# Editing an antibody Fv against a VOC domain-containing protein

The target, a VOC domain-containing protein: MEFASIRIVTDDVDRLARFYELVTGTVAARPAPVFAEIRTAGGGAALAIGSTATVAMLGDRAPRPGSNDSVIIELQVDDVDAEFARLRDALDDVVLEPSTMPWGNRSTLFRDPDGNLVNLFSRPAG

The starting Fv, with heavy (HC) and light (LC) chains each numbered sequentially: VH: QVQLVQSGAEVKKPGSSVKVSCKASGGLENFIALHWVRQAPGQGLEWIGRIGFFTYKANYNQKFKGRATITADKSTSTAYMELSSLRSEDTAVYYCARKGFSPGDDIDYWGQGTLVTVSS VL: QIQLTQSPSSLSASVGDRVTITCSASSSVSDIYWYQQKPGKAPKAWIYYTSNLQSGVPSRFSGSGSGTDYTLTISSLQPEDFATYYCQQRSSNSVTFGGGTKVEIK

Folding the sequences together gives this model.
């Protein structure tokens, strides 16, 4: 078993893909208009972005764009303050400006254009 | 080259509204956001608000919340700032300005400015 | 909302002088941006992230500071440096400018 990806279902693949390209500094793979995929330089699982067409076969049971309120997308970076300064003008909903958490990590939390919660964090001394 | 071209000067009466336009040559999608800043004669710079181009949501300086409305039309590549309930203190040059994706290499482009004069 | 206080509001100096402009924030900020404005012109971005010069800005300009206290320094004033300089902060999606410092050449 391998952890392949987490997929965000969205009404606007290009908008969300462009947002995560900015956040990660990575060019998304776009094998189809309905689907994009971001893999950072470290490899591993992808952040996948799919239109509602990619889940249409599920009918009324399909995940709905903008309905995620319990998942946090976590991205480890070298310098949280530098990344936040680079990104701040693109962010419409900052939940937590860069702060040192009780467990020692530096973190900033913000919502993507669809309202999904993103945590950029760095580990101590790192 | 990217240019921001603003609408022409306007003379307005107190209590009226003004809507200033800012057209981006190359499209709005090439920006992260567009800001509106004003400068009264002999005074400093004052931020009115911004519109982000991922969501087309606007954020405002609290001083202008309720009077300022910032919008954009993707199909015409034009942003707008509307200011209502005008007073003589609103006489100023109004600028649109953009920030790109890179702070060092994206030249901070400002429109030419739009003079709005509010006189009784 | 964070307020920025620039000092002095104006100054006169000779060509070759060292000029220092201060910008104090009402509470701590991460970074300060500086803008140069000449009469009748739109402002130009000058310094970003406190200390980084925009492309084309002469090396006689420098920025420094942290927390609430920031400075812009011109090491050897030149005639073309006659302008008004504004500091700016950005928190999330809120932006504030300082009141400006007018630099005049004697």
């Amino acid at each position: 078993m391998e952890f392949a990806s987490i997929r965000i279902v969205t009404d606007d693949v290009d908008r969300l893909a462009r947002f995560y390209e900015l956040v990660t500094g990575t060019v998304a793979a776009r094998p189809a208009p309905v689907f994009a995929e971001i893999r950072t330089a470290g490899g591993g699982a992808a952040l996948a972005i799919g239109s509602t067409a990619t889940v249409a076969m599920l009918g009324d049971r399909a995940p709905r764009p903008g309905s995620n309120d319990s998942v946090i997308i976590e991205l480890q970076v070298d310098d949280v303050d530098a990344e936040f300064a680079r990104l701040r003008d693109a962010l419409d909903d900052v939940v937590l400006e860069p702060s040192t958490m009780p467990w020692g990590n530096r973190s900033t939390l913000f919502r993507d254009p669809d309202g999904n919660l993103v945590n950029l964090f760095s580990r101590p001394a790192g | 080259q990217v240019q921001l071209v603003q609408s022409g000067a306007e003379v307005k009466k107190p209590g009226s509204s003004v809507k200033v336009s800012c057209k981006a040559s190359g499209g709005l999608e090439n920006f992260i956001a567009l800001h509106w800043v004003r400068q009264a004669p002999g005074q400093g710079l004052e931020w009115i608000g911004r519109i982000g181009f991922f969501t087309y949501k606007a954020n405002y300086n609290q001083k202008f919340k309720g009077r300022a409305t910032i919008t954009a039309d993707k199909s015409t590549s034009t942003a707008y700032m509307e200011l209502s309930s005008l007073r003589s203190e609103d006489t100023a040059v109004y600028y649109c300005a953009r920030k790109g994706f890179s702070p060092g290499d994206d030249i901070d482009y400002w429109g030419q400015g739009t003079l709005v004069t509010v006189s009784s | 909302q964070i307020q920025l206080t620039q000092s002095p509001s104006s100054l006169s100096a000779s060509v070759g002088d060292r000029v220092t402009i201060t910008c104090s924030a009402s509470s701590s900020v991460s970074d300060i941006y500086w803008y140069q404005q000449k009469p009748g012109k739109a402002p130009k971005a000058w310094i970003y992230y406190t200390s980084n010069l925009q492309s084309g800005v002469p090396s006689r300009f420098s920025g420094s500071g942290s927390g609430t206290d920031y400075t812009l320094t011109i090491s050897s004033l030149q005639p073309e440096d006659f302008a008004t300089y504004y500091c700016q902060q950005r928190s999330s999606n809120s932006v504030t400018f300082g009141g400006g410092t007018k630099v005049e050449i004697k």

All structures and binding effects here, however plausible, were computed rather than measured.

## 1. HC E29->Y / HC F54->Y / LC S92->N

In the starting design, the first reference, HC E29 had a backbone hydrogen bond with target R18, and HC F54 lay against target R18, F19, L22, A90 and P113. LC S92 touched target V94 and hydrogen-bonded to E97. Replacing all three gave a large predicted loss. The mutant could not be placed reliably on the target, and no single edit could be blamed.

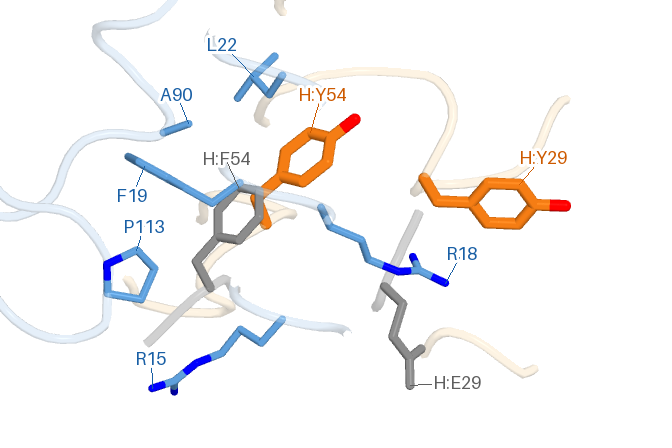
HC F54->Y and HC E29->Y near target R18, F19 and L22, with old side chains gray, new ones orange and target residues blue. Dashes in these pictures mark polar contacts in a single prediction; the text follows the consensus of the predictions, so the two can differ.

## 2. HC R50->N / HC F101->I / LC N93->I

HC R50, in CDR-H2, formed salt bridges with target D89 and D92 and bonded to the D89 backbone. HC F101 rested on target L22, while LC N93 grazed the target's L91–D93 stretch. Predicted binding was sharply reduced, with no dependable model of the complex. Losing the positive charge between two aspartates was a plausible cause, though the other edits may have contributed.

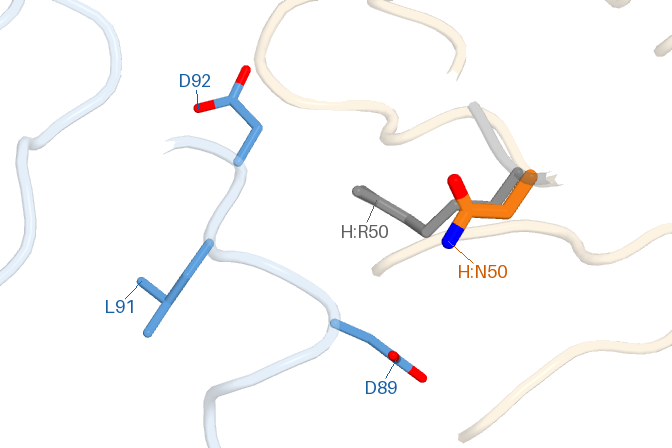
HC R50->N with target D89, L91 and D92.

## 3. LC D31->Y

LC D31, in CDR-L1, made a salt bridge with target R88. Tyrosine was predicted to improve binding, and this mutant became the reference. The ring settled against target A85, suggesting that covering this small helical residue was worth more than an ion pair competing with water. LC R90 now also sat close to the like-charged target R88.

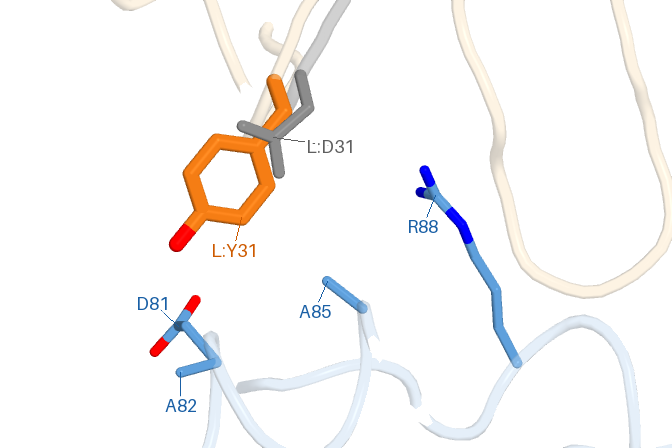
LC D31->Y with target D81, A82, A85 and R88.

## 4. HC F54->M

In the reference, HC F54 of CDR-H2 contacted target R18, F19, L22 and A90. Methionine brought a large predicted loss. No trustworthy binding geometry emerged, so one could only infer that a flexible hydrophobic chain was a poor substitute for the flat, rigid ring.

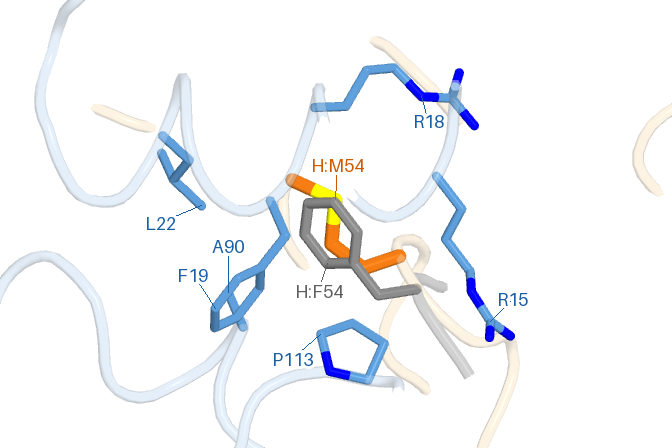
HC F54->M among target R18, F19, L22, A90 and P113.

## 5. HC H35->F / HC K99->G / LC R90->H

All three old residues met target D89: HC H35 through a hydrogen bond, HC K99 through packing and LC R90 through a salt bridge. LC R90 also pressed against target R88. Together the edits gave a predicted gain, and all were carried into the new reference.

HC F35 lay against target D89, HC G99 scarcely reached it, and neighboring HC G100 gained a backbone hydrogen bond to it. LC H90 contacted and hydrogen-bonded to both target R88 and D89, while LC Y31 spread onto target F84 and R88. HC F101 left target L22, and LC S92 gave up some hydrogen bonding to target E97. Relief of the arginine–arginine repulsion and a closer approach of the CDR-H3 backbone could both have helped, but this mutant did not separate them.

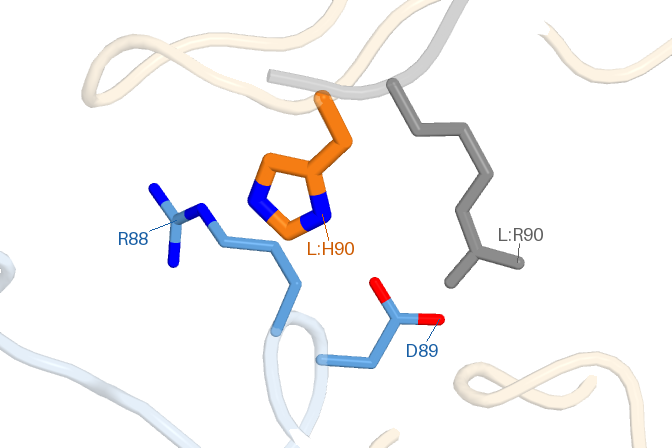
LC R90->H beside target R88 and D89.

## 6. HC D105->G

HC D105, in CDR-H3, had no persistent contact with the target. Glycine there was predicted to impair binding. It only brushed target A85 and D89, while LC Y31 lost target F84 and R88, and LC Y49 lost target R86. The aspartate may have maintained a loop shape that supported these tyrosines.

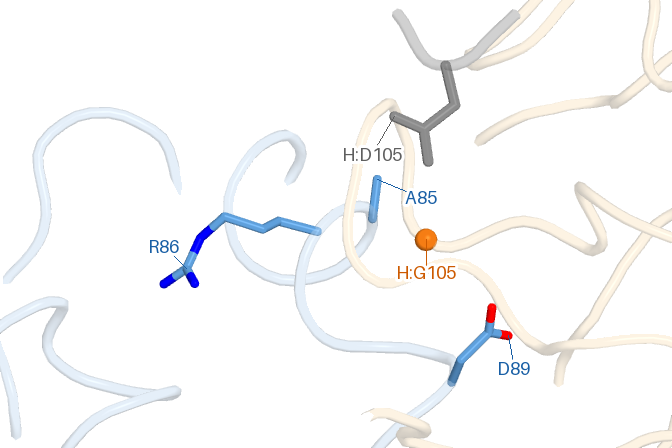
HC D105->G near target A85, R86 and D89, with the old binder laid onto the new pose.

## 7. HC I32->V

HC I32, in CDR-H1, sat against target D89 and A90. With valine, predicted binding was improved, making this mutant the reference. The shorter side chain kept the same partners, HC R50 gained a hydrogen bond to the backbone of target L91, and HC F54 lost touch with target A90. Trimming one carbon perhaps let the neighboring CDR-H2 fit the target loop better.

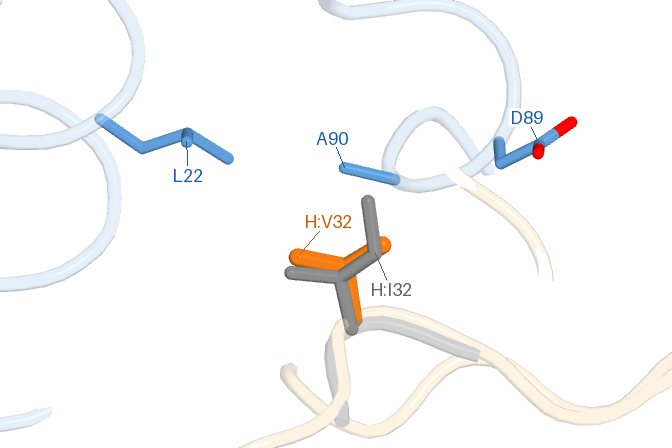
HC I32->V with target L22, D89 and A90.

## 8. LC N93->W

LC N93, in CDR-L3, made only glancing contact with target R88. The edit to tryptophan produced a predicted loss. The indole reached target L91 and D92, and HC F54 regained target A90, but LC Y31 came off target F84 and LC Y49 off target R86. Accommodating the bulky ring probably shifted the light chain away from that helix.

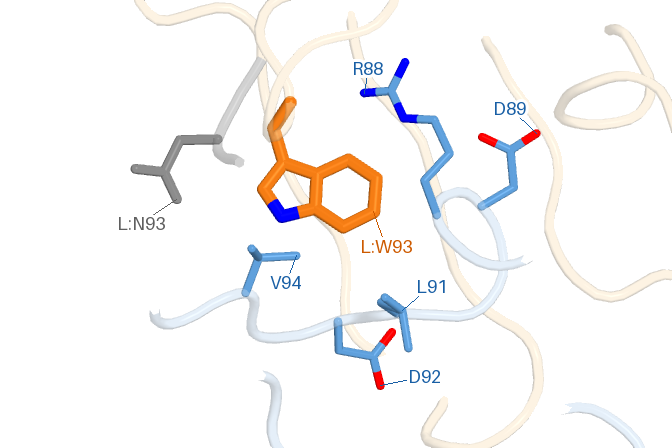
LC N93->W with target R88, L91, D92 and V94.

## 9. HC D105->G

This edit came up again, now alongside HC V32, with HC D105 still lacking a regular target partner. It was predicted to destabilize the complex severely. Glycine hardly met target D89, and although HC F54 recovered target A90, LC Y49 again lost target R86 and LC H90 lost its hydrogen bond to target D89. An indirect effect of a looser CDR-H3 remained the likely explanation.

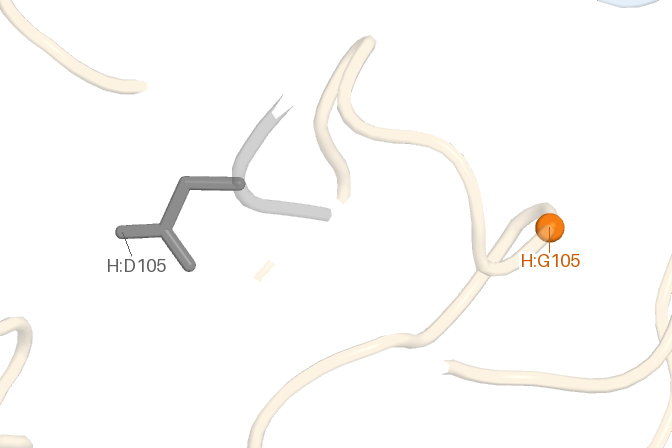
HC D105->G, with the old binder superposed on the new pose and no target residue near enough to draw.

## 10. HC A33->Y

HC A33, in CDR-H1, was just within reach of target D89. A large predicted loss followed its replacement by tyrosine. The ring leaned on that aspartate, but HC V32, F35 and G100 all lost their contacts with it. New contacts from HC F54 to target R15, HC K57 to target D92 and LC Y31 to target D81 did not compensate. The tyrosine seemed to wedge apart a closely fitted site.

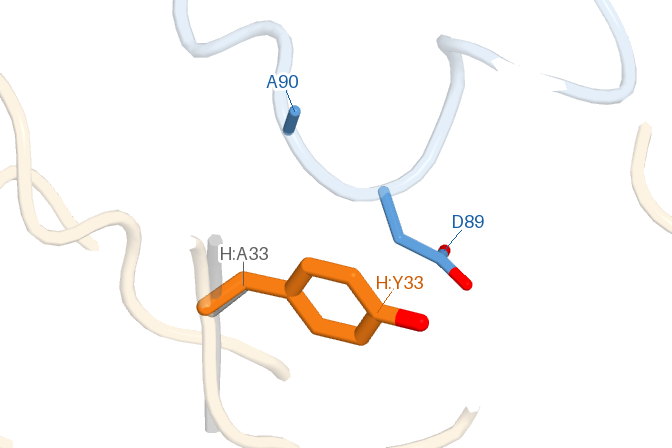
HC A33->Y beside target D89 and A90.

## 11. HC F35->H

HC F35 lay against target D89, and this edit restored the starting histidine. Predicted binding was reduced. Histidine both touched and hydrogen-bonded to target D89, HC R50 regained its salt bridge there, and HC F54 added target R15 and A90. However, the HC G100 backbone bond to target D89 disappeared, as did the LC tyrosines' contacts with target F84 and R86. The reversion showed that phenylalanine itself contributed in this background, perhaps by seating the aspartate against CDR-H3.

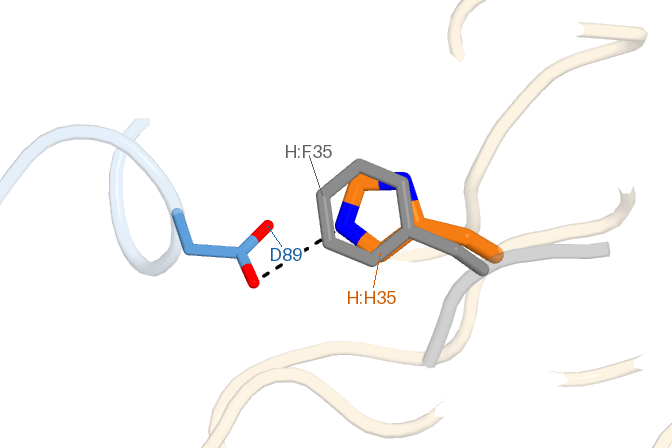
HC F35->H beside target D89.

## 12. HC D105->G / HC D106->S / LC V95->A

None of these residues, in CDR-H3 and CDR-L3, consistently touched the target. The combination was predicted to impair binding. HC G105 skimmed target A85, R86 and D89, the other new residues stayed clear, and HC F54 picked up target A90. As in every mutant with HC G105, LC Y49 lost target R86. That cast suspicion on the glycine, though the effects of its companions were unresolved.

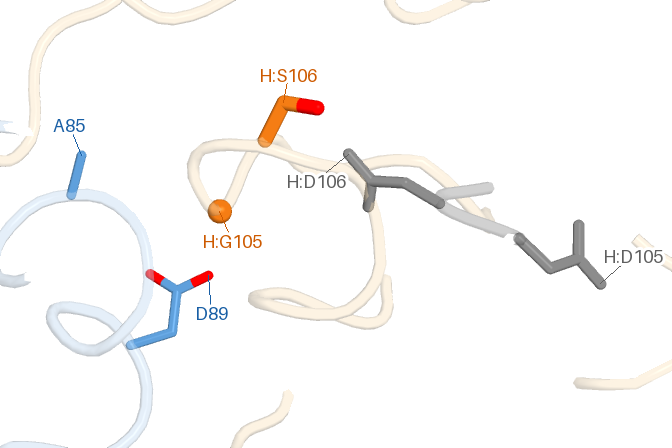
HC D105->G and HC D106->S near target A85 and D89, with the old binder overlaid on the new pose.

## 13. LC S92->R

LC S92 had backbone hydrogen bonds with target R88 and E97. Arginine left predicted binding essentially unchanged, and the reference was kept. The backbone bond with target E97 survived, but no salt bridge formed. The bond with target R88 was lost, along with that between HC R50 and target L91. A position working mainly through backbone bonds may have been fairly indifferent to its side chain.

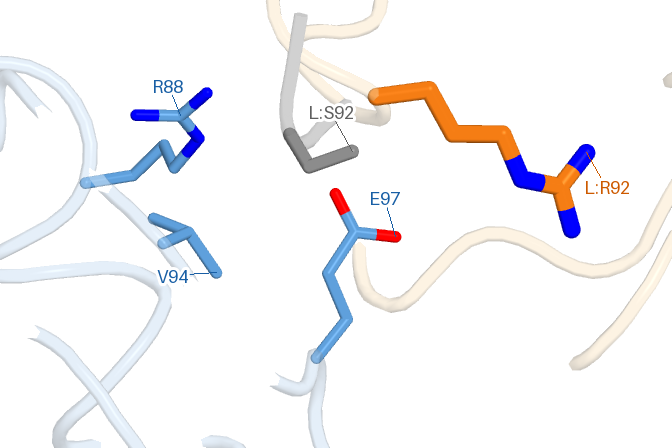
LC S92->R with target R88, V94 and E97.

## 14. HC F54->M

Methionine was tried again, this time where HC F54 contacted target R18, F19, L22 and P113. Once more, predicted binding was greatly reduced. Methionine held on to target F19 and L22 but not R18 or P113, suggesting that it took the breadth of the ring to span this patch.

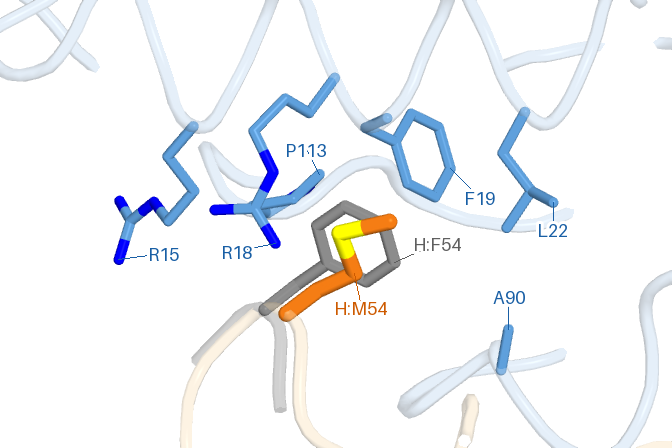
HC F54->M among target R18, F19, L22 and P113.

## 15. HC R50->E

HC R50 formed a salt bridge with target D92 and hydrogen bonds to the backbone of target D89 and L91. Reversing its charge was predicted to destabilize the complex strongly, and no reliable arrangement of the partners was found. Glutamate cannot donate those hydrogen bonds, and the nearby aspartates presumably repelled it.

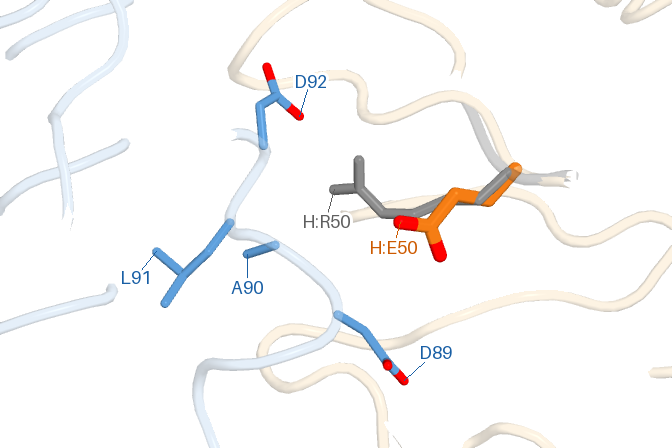
HC R50->E near target D89, A90, L91 and D92, with the mutant laid onto the earlier design's pose.

## The final design and what the target favored

Mutant 7 was the best overall, with a large predicted gain over the start and a confidently modelled interface. It carried HC I32->V / HC H35->F / HC K99->G / LC D31->Y / LC R90->H.

Its sequence: VH: QVQLVQSGAEVKKPGSSVKVSCKASGGLENFVALFWVRQAPGQGLEWIGRIGFFTYKANYNQKFKGRATITADKSTSTAYMELSSLRSEDTAVYYCARGGFSPGDDIDYWGQGTLVTVSS VL: QIQLTQSPSSLSASVGDRVTITCSASSSVSYIYWYQQKPGKAPKAWIYYTSNLQSGVPSRFSGSGSGTDYTLTISSLQPEDFATYYCQQHSSNSVTFGGGTKVEIK

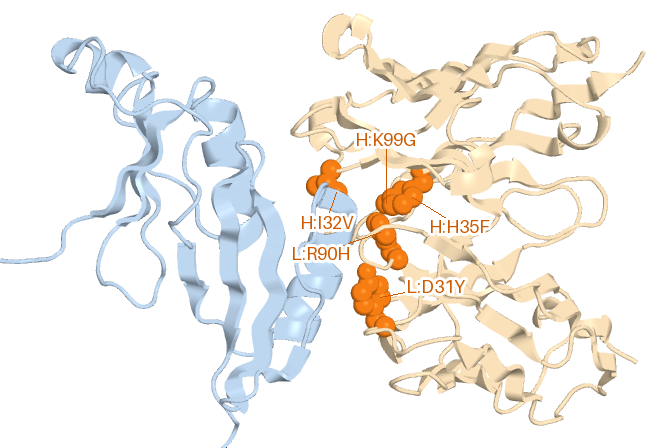
The whole final complex, with the target pale blue, the binder pale orange and side chains that differ from the start as orange spheres.

The predictions favored a close fit around target D89, with valine at HC 32, a small residue at HC 33 and phenylalanine at HC 35. Glycine at HC 99 and histidine at LC 90 belonged to that arrangement, though neither was tested alone. Around it, they favored arginine at HC 50 for the acidic target loop, where HC T55 also bonded to D92, and phenylalanine at HC 54 for the target's F19 and L22 patch. Tyrosines at LC 31 and 49 covered the target helix from F84 to R88, while LC 91 and 92 added backbone hydrogen bonds.

They disfavored an acid at HC 50, methionine at HC 54, bulky rings at HC 33 or LC 93, and glycine at HC 105, even though the aspartate there had no lasting target contact. An added hydrogen bond or a larger side chain could still bring a predicted loss when existing packing gave way.